User: The target is a bacterial ABM domain-containing protein.

Target sequence: MLVVVAVMKAKAGMEQELEKALKEMVPKVEAEKDTFVYTLHRAKKEPGKFLMYEKYTNKEALTQHSSTPYFMELFGKIGSMLDGAPVIDIYEDLVGIREKK

Starting antibody Fv, with VH and VL each numbered sequentially: VH: QVQLQQSGPRLVRPSQTLSLTCAISGDSISKEFTLWSWIRQSPSRGLEWLGRTFNEGKFYNDYAVSVKSRITVNPDTSRNQFTLQLNSVTPEDTALYYCARRNISSDDDDDSNFYYWGQGTLVTVSS VL: QSALTQPASVSGSPGQSITISCTGTSSDVLVILDVNWYQQHPDKAPKVLLYEDSKRPSGVSSRFSGSKSGNTASLTISGLQAEDQADYHCSSLDIVNRLVFGGGTKLTVL

Structure prediction before any mutation:
């Protein structure tokens, strides 16, 4: 599987607006057949810093996700809220434990 | 085998609309998870992506910032083709124009994870 | 300005190897995940040489190879031949899957 880690930082005073926009994105991803994980995280010690942890079948699935109208709408909305560019890192799964319930 | 056949006028006057057509054979414009793009090439700007239409149950468009105010890409399912319209052209829009196709279906056995290009159409914008 | 930087020209003699670089220059929207390489002869459309950094489509010679390290992709052409004289373009994607191109590299075979 393909793993994406996207880190985003809000401009001063935009922390709550950025968080709201990112939260609203998450349910829209639920219908994507080949997106297995899409979890928003907030940094515990840095206000307005967020991490999206994402898992896809492959890079085609990532391309599909990134080509959706709601993804384009998100980036149109948050562009003015960001303090610098998102930092995007891509990984390949190696090994993990069984997911617990 | 997918083929892209371009057509349209090769001379356009300034302030008019540039309009090009890309006819598709061996594939369908209605196929989901397929990107249908226009790209141009000029000596001064090199290769420049202009925009696309993308089918994900409905057609969604995206355009390069540099032309966003002037461009439209239209799918035509009845004729199995897609068009480029670029309004208010200037001599700087003189270029070789290409249409291109890329399939991004995740469950497709096809390994064509790259753009397939049409033959190109040289469009001159001049009085 | 291109979001991807290539040398404007390179040259080599028949039988030599040459390498063309492609380096990302924007930090805000460019994802250097998959780099494609195109060969373009005069008056012809670009033809895919490599996709996904290093994969060759059917019919492309094994003399063409690709690699990527950090924010730089490389195309290597070994055993240069006269017919390799062409323009070479790299491409990648931005964060919303808009296609971006390098400025192109003119290869001269001397």
């Amino acid at each position: 599987m393909l793993v994406v880690v996207a880190v985003m930082k809000a401009k001063a005073g935009m922390e709550q607006e950025l968080e709201k926009a990112l939260k609203e994105m998450v349910p829209k991803v639920e219908a994507e057949k080949d997106t297995f994980v899409y979890t928003l995280h907030r940094a515990k010690k840095e206000p307005g810093k967020f991490l999206m942890y994402e898992k896809y079948t492959n890079k085609e699935a990532l391309t599909q996700h990134s080509s959706t109208p709601y993804f384009m709408e998100l980036f149109g909305k948050i562009g003015s809220m960001l303090d610098g560019a998102p930092v995007i890192d891509i990984y390949e799964d190696l090994v993990g434990i069984r997911e617990k319930k | 085998q997918v083929q892209l056949q371009q057509s349209g006028p090769r001379l356009v006057r300034p302030s008019q609309t540039l309009s090009l057509t890309c006819a598709i054979s061996g594939d369908s414009i209605s196929k989901e998870f397929t990107l249908w793009s226009w790209i141009r090439q000029s000596p001064s700007r090199g290769l420049e992506w202009l925009g696309r239409t993308f089918n994900e149950g409905k057609f969604y468009n995206d355009y390069a910032v540099s032309v966003k105010s002037r461009i439209t890409v239209n799918p035509d399912t009845s004729r199995n083709q897609f068009t480029l319209q670029l309004n208010s052209v200037t001599p700087e829009d003189t270029a070789l124009y290409y249409c291109a196709r890329r399939n991004i279906s995740s469950d497709d056995d096809d390994d064509s994870n790259f753009y397939y290009w049409g033959q190109g159409t040289l469009v001159t914008v001049s009085s | 300005q291109s979001a991807l930087t290539q040398p404007a020209s390179v040259s080599g003699s028949p039988g030599q190897s040459i390498t063309i670089s492609c380096t990302g220059t924007s930090s805000d929207v460019l994802v250097i995940l998959d780099v494609n390489w195109y060969q373009q002869h005069p008056d012809k459309a670009p033809k895919v040489l490599l996709y996904e950094d290093s994969k060759r489509p059917s019919g492309v010679s094994s003399r063409f190879s690709g690699s990527k390290s950090g924010n730089t992709a490389s195309l290597t052409i070994s055993g240069l031949q006269a017919e390799d004289q062409a323009d070479y373009h790299c491409s990648s994607l931005d964060i919303v899957n808009r296609l971006v191109f390098g400025g192109g590299t003119k290869l001269t075979v001397l």

The structures and binding effects here are model predictions, so experiments might show something different.

What happens with VH p.Leu35His and VH p.Asp111Phe together?

Expert: This variant is predicted to strengthen binding, and it becomes the template, the design on which further edits are made. The starting Fv cannot be placed on the target with confidence. Now VH His35, in CDR-H1, grazes target Ser67, while VH Phe111, in CDR-H3, makes no consistent contact. These contacts explain little, and neither edit can take the credit alone.

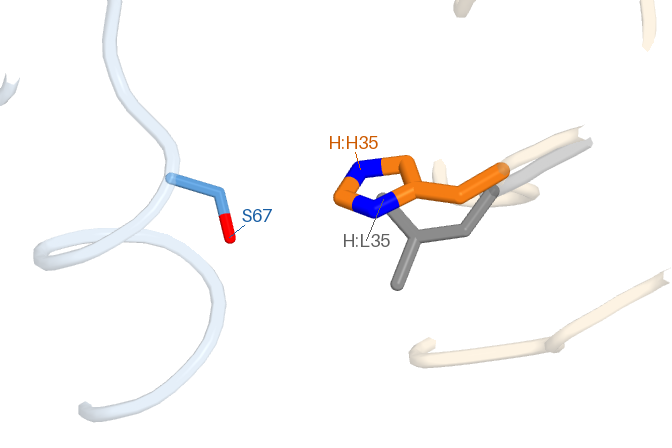
VH p.Leu35His near target Ser67, with the old side chain in gray, the new one in orange and the target in blue. Only one of the repeated predictions is pictured each time, with dashes for its possible hydrogen bonds; the text counts only contacts that most of the models share.

User: What about VH p.Phe54Leu?

Expert: It is predicted to destabilize the complex, so the template keeps Phe54. This CDR-H2 ring rests against Met72 in a target helix, a common pairing of an aromatic group with methionine. With leucine, the Fv has no reliable placement, perhaps because that side chain fits the space less well.

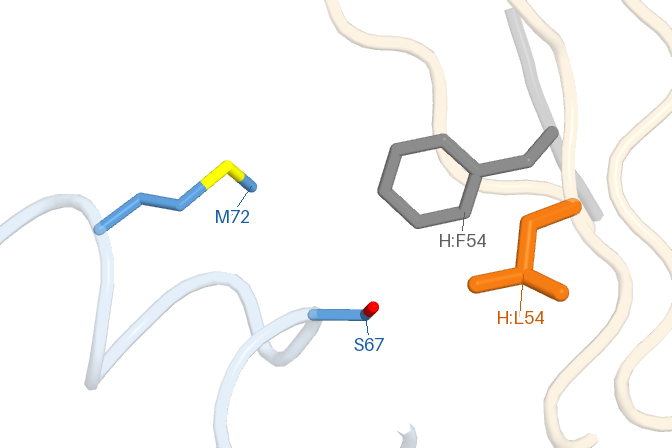
VH p.Phe54Leu beside target Ser67 and Met72.

User: And VL p.Val96Leu?

Expert: Predicted binding is essentially unchanged, and valine stays. In CDR-L3, VL Val96 sits against target Phe71, Met72 and Phe75, a hydrophobic helical patch. Leucine keeps the phenylalanine contacts but loses Met72, suggesting that the aromatic rings are the more important partners here.

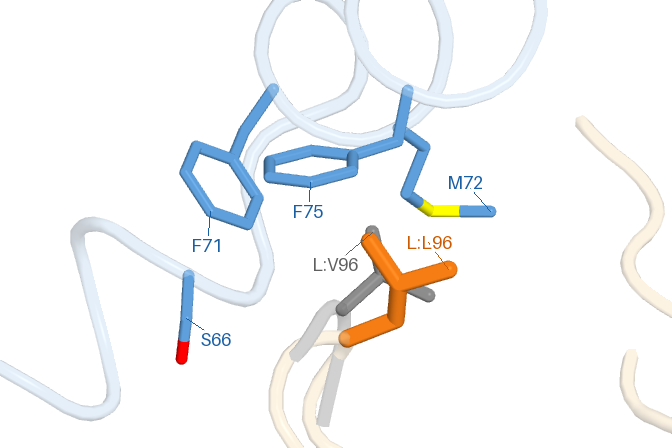
VL p.Val96Leu with target Ser66, Phe71, Met72 and Phe75.

User: How does VH p.Arg52Gly fare?

Expert: It is expected to reduce affinity sharply and is dropped. VH Arg52, in CDR-H2, only brushes target Met72, yet with glycine no dependable binding arrangement emerges. So faint a contact hardly explains the loss. Arginine may support neighboring binder residues, or glycine may make the backbone too flexible.

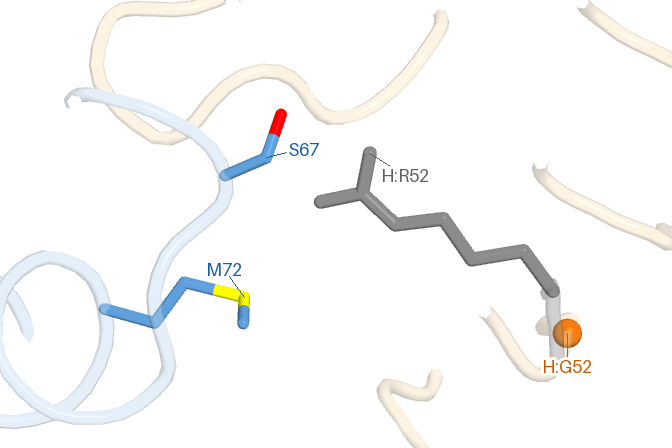
VH p.Arg52Gly near target Ser67 and Met72.

User: What does VH p.Phe54Ile do?

Expert: It performs about as well as the template in silico and is not adopted. Packing against target Met72 gives way to a glancing contact with Ser67. Elsewhere, VL Asp34 stops packing against target Lys59, and VL Val96 leaves target Phe75. A ring at VH 54 thus seems dispensable in this template, though the contacts do not show why isoleucine is tolerated when leucine is not.

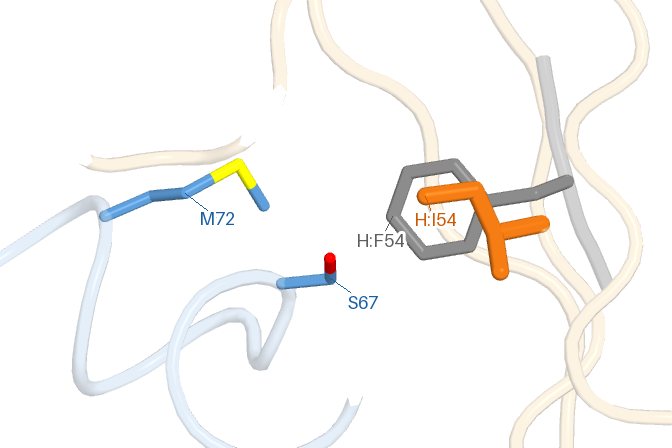
VH p.Phe54Ile beside target Ser67 and Met72.

User: What about VH p.Phe33Lys?

Expert: This edit is predicted to boost binding and joins the template. VH Phe33, in CDR-H1, lies against Gln64 in a target helix. Lysine preserves that packing and adds a hydrogen bond to the same residue. Its hydrocarbon stem and amino tip probably suit glutamine better than a nonpolar ring does.

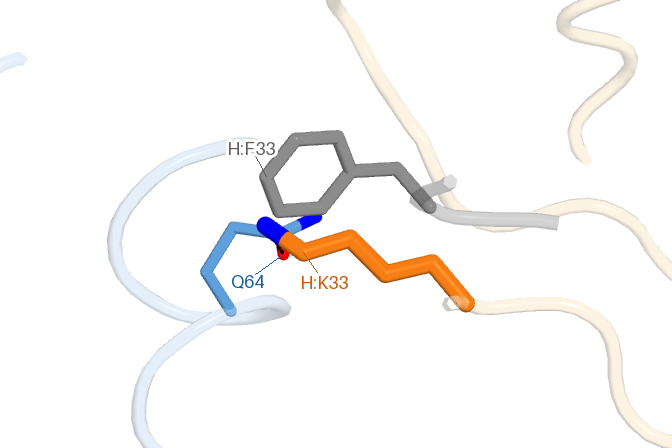
VH p.Phe33Lys next to target Gln64.

User: And VH p.Lys33Tyr at the same position?

Expert: It underperforms in silico, so lysine stays. Tyrosine still lies against target Gln64 but, despite its hydroxyl, forms no hydrogen bond to it. A like-charge encounter between VL Glu52 and target Glu60 also disappears, without rescuing the variant. Both aromatic residues trail lysine, which points to the hydrogen bond as the useful feature.

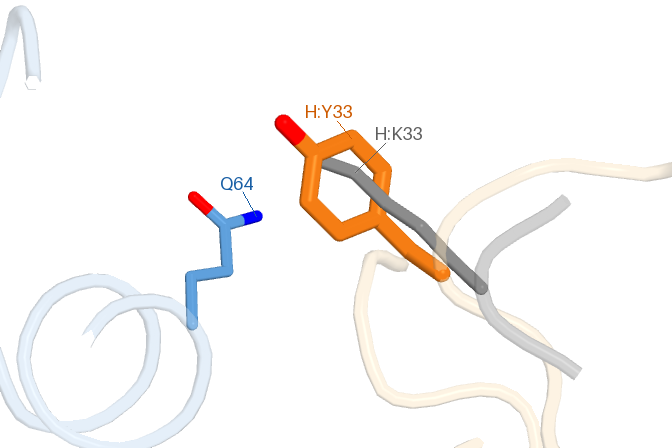
VH p.Lys33Tyr next to target Gln64.

User: What is the effect of VL p.Leu30Lys?

Expert: It is predicted to weaken binding and is set aside. VL Leu30, in CDR-L1, has no persistent target contact in this template, and lysine merely skims target Ser66. Farther away, target Gln64 loses its hydrogen bonds with VH Lys33 and the backbone of VH Ile104, which packs against it instead. VH Glu56 also leaves target Pro69. The cost may come from a shift in how the whole Fv sits.

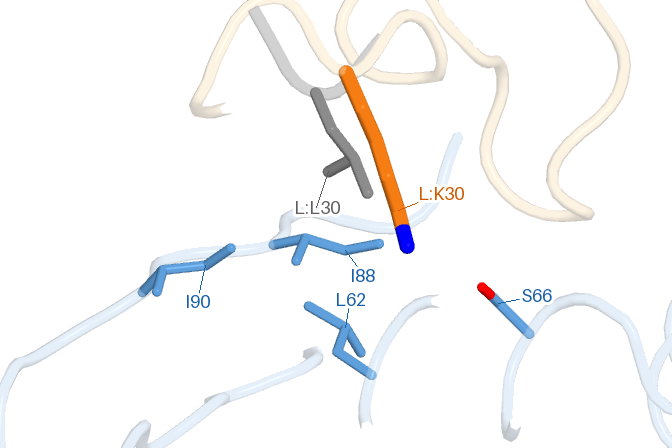
VL p.Leu30Lys with target Leu62, Ser66, Ile88 and Ile90.

User: How about VH p.His35Ser?

Expert: It is predicted to destabilize the complex severely, so His35 remains. Histidine makes only marginal contact with target Ser67, but with serine the Fv's placement becomes uncertain, as it is in the leucine-bearing start. Histidine may help organize the binding loops, since its direct contact seems too small to account for the effect.

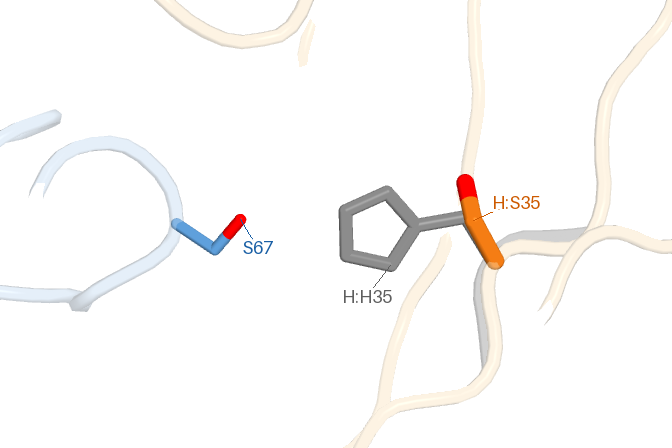
VH p.His35Ser near target Ser67.

User: What happens with VH p.Glu56Gly?

Expert: The edit is expected to reduce affinity, and the template stands. VH Glu56, in CDR-H2, leans on target Pro69, whereas glycine has no side chain to do so. The hydrogen bonds from VH Lys33 and the VH Ile104 backbone to target Gln64 also vanish. Glutamate may act as a brace that keeps the VH loops aligned.

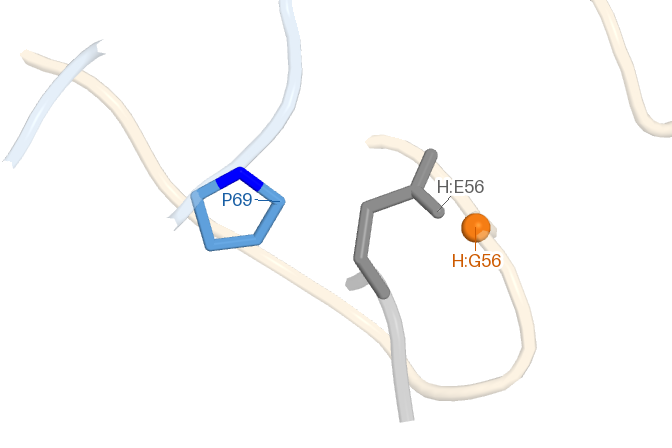
VH p.Glu56Gly beside target Pro69.

User: And VL p.Ile95Gln?

Expert: It is predicted to diminish binding, so isoleucine is retained. From CDR-L3, VL Ile95 nestles among target Phe71, Phe75 and Ile88. Glutamine loses Phe71, and its polar amide is probably a poor match for this oily patch. VH Lys33 also stops packing against target Gln64. Target Glu60 gains a hydrogen bond from the VH Ser106 backbone and is no longer close to VL Glu52, but that apparently falls short of compensating.

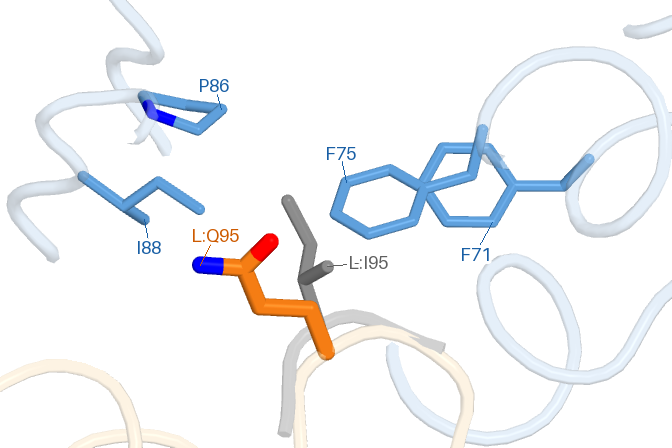
VL p.Ile95Gln with target Phe71, Phe75, Pro86 and Ile88.

User: What about combining VH p.Phe54Trp with VL p.Ser27Val?

Expert: The pair underperforms in silico, and neither edit is kept. Tryptophan preserves the packing against target Met72. In CDR-L1, VL Ser27 lightly touches target loop residues Ala85 and Pro86, while valine settles against Ala85.

VH Lys33 trades its hydrogen bond to target Gln64 for a salt bridge with target Glu60, which also gains hydrogen bonds from VH Ser106 and separates from VL Glu52. The VH Ile104 backbone loses its bond to Gln64. That exchange may be unfavorable, but it cannot be assigned to either edit.

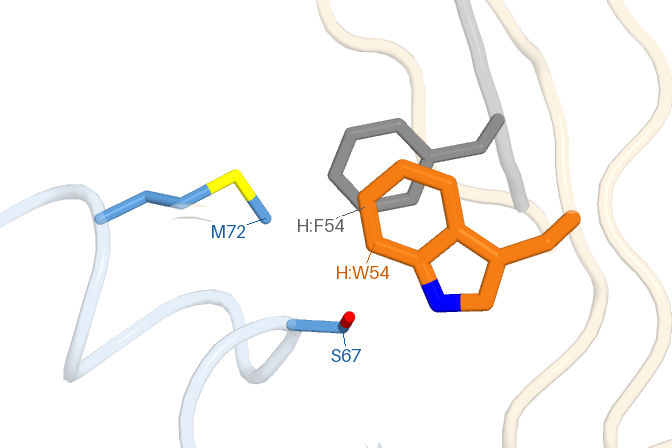
VH p.Phe54Trp beside target Ser67 and Met72.

User: How does VL p.Val96Phe do?

Expert: It is predicted to weaken binding, leaving valine in place. Like leucine, phenylalanine contacts target Phe71 and Phe75 and loses Met72. This time, however, neighboring VL Ile95 loses its hold on those rings, suggesting that the bulkier side chain crowds it out. The loss comes despite new hydrogen bonds from VH Ser106 to target Glu60, a salt bridge from VL Asp53 to target Lys59, and the separation of VL Glu52 from Glu60.

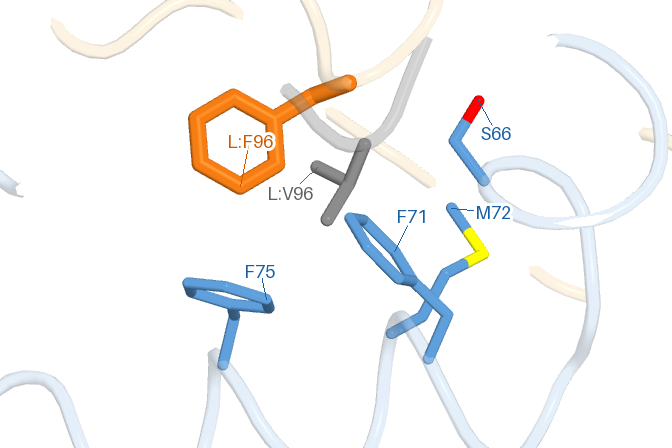
VL p.Val96Phe with target Ser66, Phe71, Met72 and Phe75.

User: What about VH p.Phe54Ile together with VH p.Asn61Thr?

Expert: This variant is expected to reduce affinity and is not carried forward. Both CDR-H2 positions withdraw from target Met72: the packing at VH 54 fades to a light touch, and the faint contact of VH Asn61 disappears with threonine. VL Glu52 again moves away from target Glu60. The earlier neutral result for isoleucine casts suspicion on threonine or the combination, but that template has Phe33 in VH, so the comparison is imperfect.

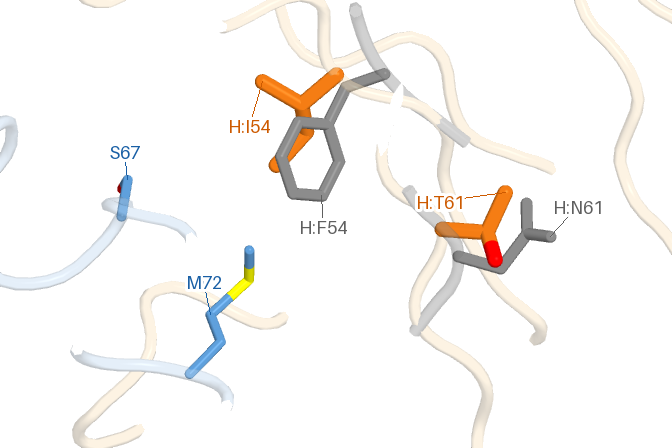
VH p.Phe54Ile and VH p.Asn61Thr near target Ser67 and Met72.

User: And VH p.Phe54His?

Expert: It is predicted to diminish binding, so phenylalanine stays. The more polar ring gives up packing against target Met72 for a hydrogen bond to the backbone of target Ser67. VH Glu56 leaves target Pro69, and VH Lys33 and Ile104 lose their hydrogen bonds to target Gln64. Target Glu60 instead gains a salt bridge with VH Lys33 and a bond to the VH Ser106 backbone. These new polar contacts appear to be worth less than the contacts they replace.

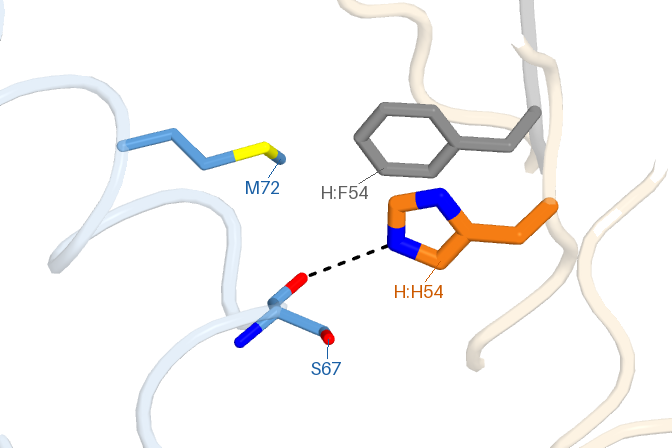
VH p.Phe54His beside target Ser67 and Met72.

User: What does VH p.Ser105Thr do?

Expert: Expected affinity stays about level, and the template keeps serine. VH Ser105, in CDR-H3, just reaches target Gln64, whereas threonine hydrogen bonds to target Glu60. Such a bond may bring little net benefit because both partners must give up interactions with water.

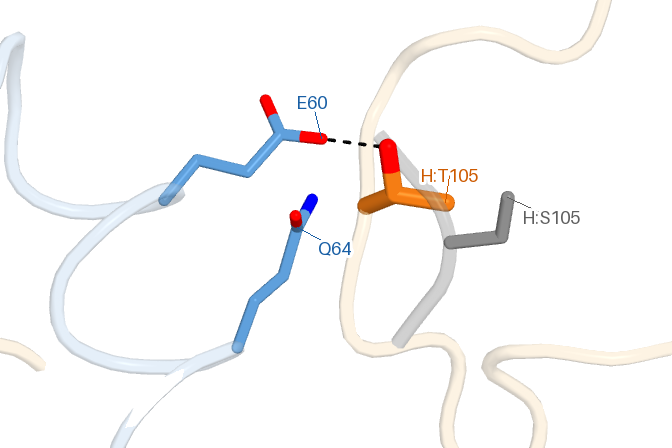
VH p.Ser105Thr with target Glu60 and Gln64.

User: How about VL p.Asn97Gln?

Expert: It is expected to enhance affinity substantially, and this variant becomes the template. VL Asn97, in CDR-L3, hydrogen bonds to target Ser66 and Ser67. Glutamine, longer by a methylene group, loses those bonds and instead lies along the target helix at Thr63, Ser66 and Ser67. VH Tyr60 also gains packing against target Met72. A closer overall fit plausibly outweighs the lost hydrogen bonds.

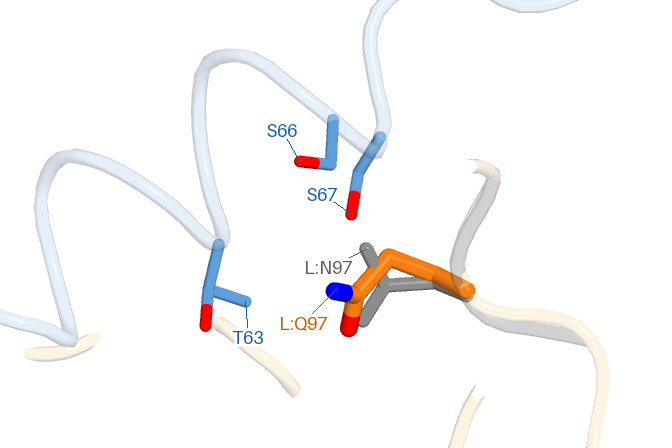
VL p.Asn97Gln with target Thr63, Ser66 and Ser67.

User: What happens with VL p.Ile32Tyr?

Expert: It is predicted to destabilize the complex and is not kept. VL Ile32, in CDR-L1, rests on Ile90 in a target strand, and tyrosine reaches target Ile88 as well. However, VL Leu33 loses its packing and backbone hydrogen bond with target Lys59, and VL Ser27 loses its bond to the backbone of target Pro86. The larger ring may push the rest of its loop out of position.

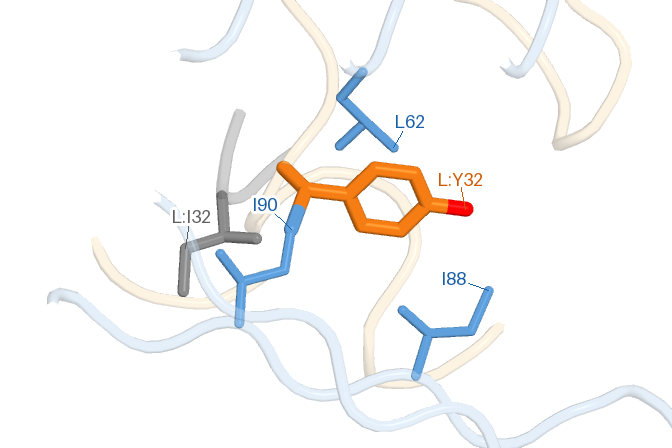
VL p.Ile32Tyr with target Leu62, Ile88 and Ile90.

User: Which design comes out best overall?

Expert: The design carrying VH p.Phe33Lys, VH p.Leu35His, VH p.Asp111Phe and VL p.Asn97Gln, which far outperforms the start in silico and has a confidently predicted interface.

Final sequences: VH: QVQLQQSGPRLVRPSQTLSLTCAISGDSISKEKTHWSWIRQSPSRGLEWLGRTFNEGKFYNDYAVSVKSRITVNPDTSRNQFTLQLNSVTPEDTALYYCARRNISSDDDDFSNFYYWGQGTLVTVSS VL: QSALTQPASVSGSPGQSITISCTGTSSDVLVILDVNWYQQHPDKAPKVLLYEDSKRPSGVSSRFSGSKSGNTASLTISGLQAEDQADYHCSSLDIVQRLVFGGGTKLTVL

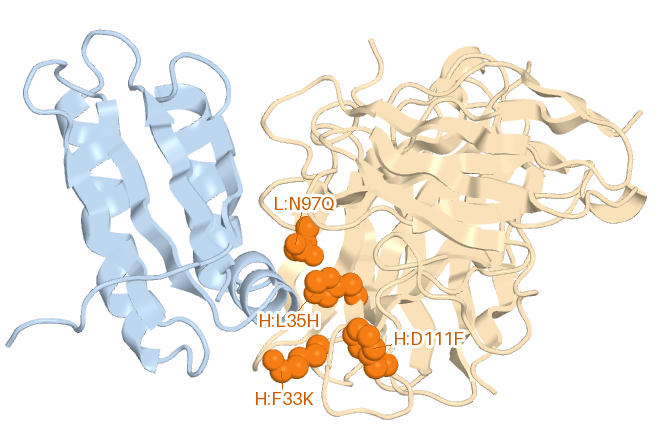
The whole final complex, with the target in pale blue, the binder in pale orange and the side chains that differ from the start as orange spheres.

User: What does this target want from a binder?

Expert: The predictions favor moderately sized aliphatic VL side chains over the target's hydrophobic surface. VL Ile95 and Val96 cover target Phe71 and Phe75, VL Leu30 and Ile95 meet target Ile88, and VL Ile32 and Leu33 meet target Ile90. Glutamine is favored at VL 97, lying along the target helix. Around this packing, VL Asp34 and the Leu33 backbone hold target Lys59, and VL Ser27 bonds to the backbone of target Pro86.

In VH, they favor Lys33 and the Ile104 backbone hydrogen bonding to target Gln64, with Phe54, Glu56, Tyr60 and Asp62 covering the patch formed by target Pro69 and Met72. VH His35 and Arg52 appear worth preserving despite their slight contacts, while the contribution of VH Phe111 is unresolved.

They disfavor bulky rings at VL 32 and 96, aromatics at VH 33, glutamine at VL 95, lysine at VL 30, leucine or histidine at VH 54, and very small residues at VH 35, 52 and 56. No variant that adds bonds to target Glu60 or separates it from VL Glu52 improves predicted binding, so neither change looks worth sacrificing hydrophobic packing or the hydrogen bonds to target Gln64.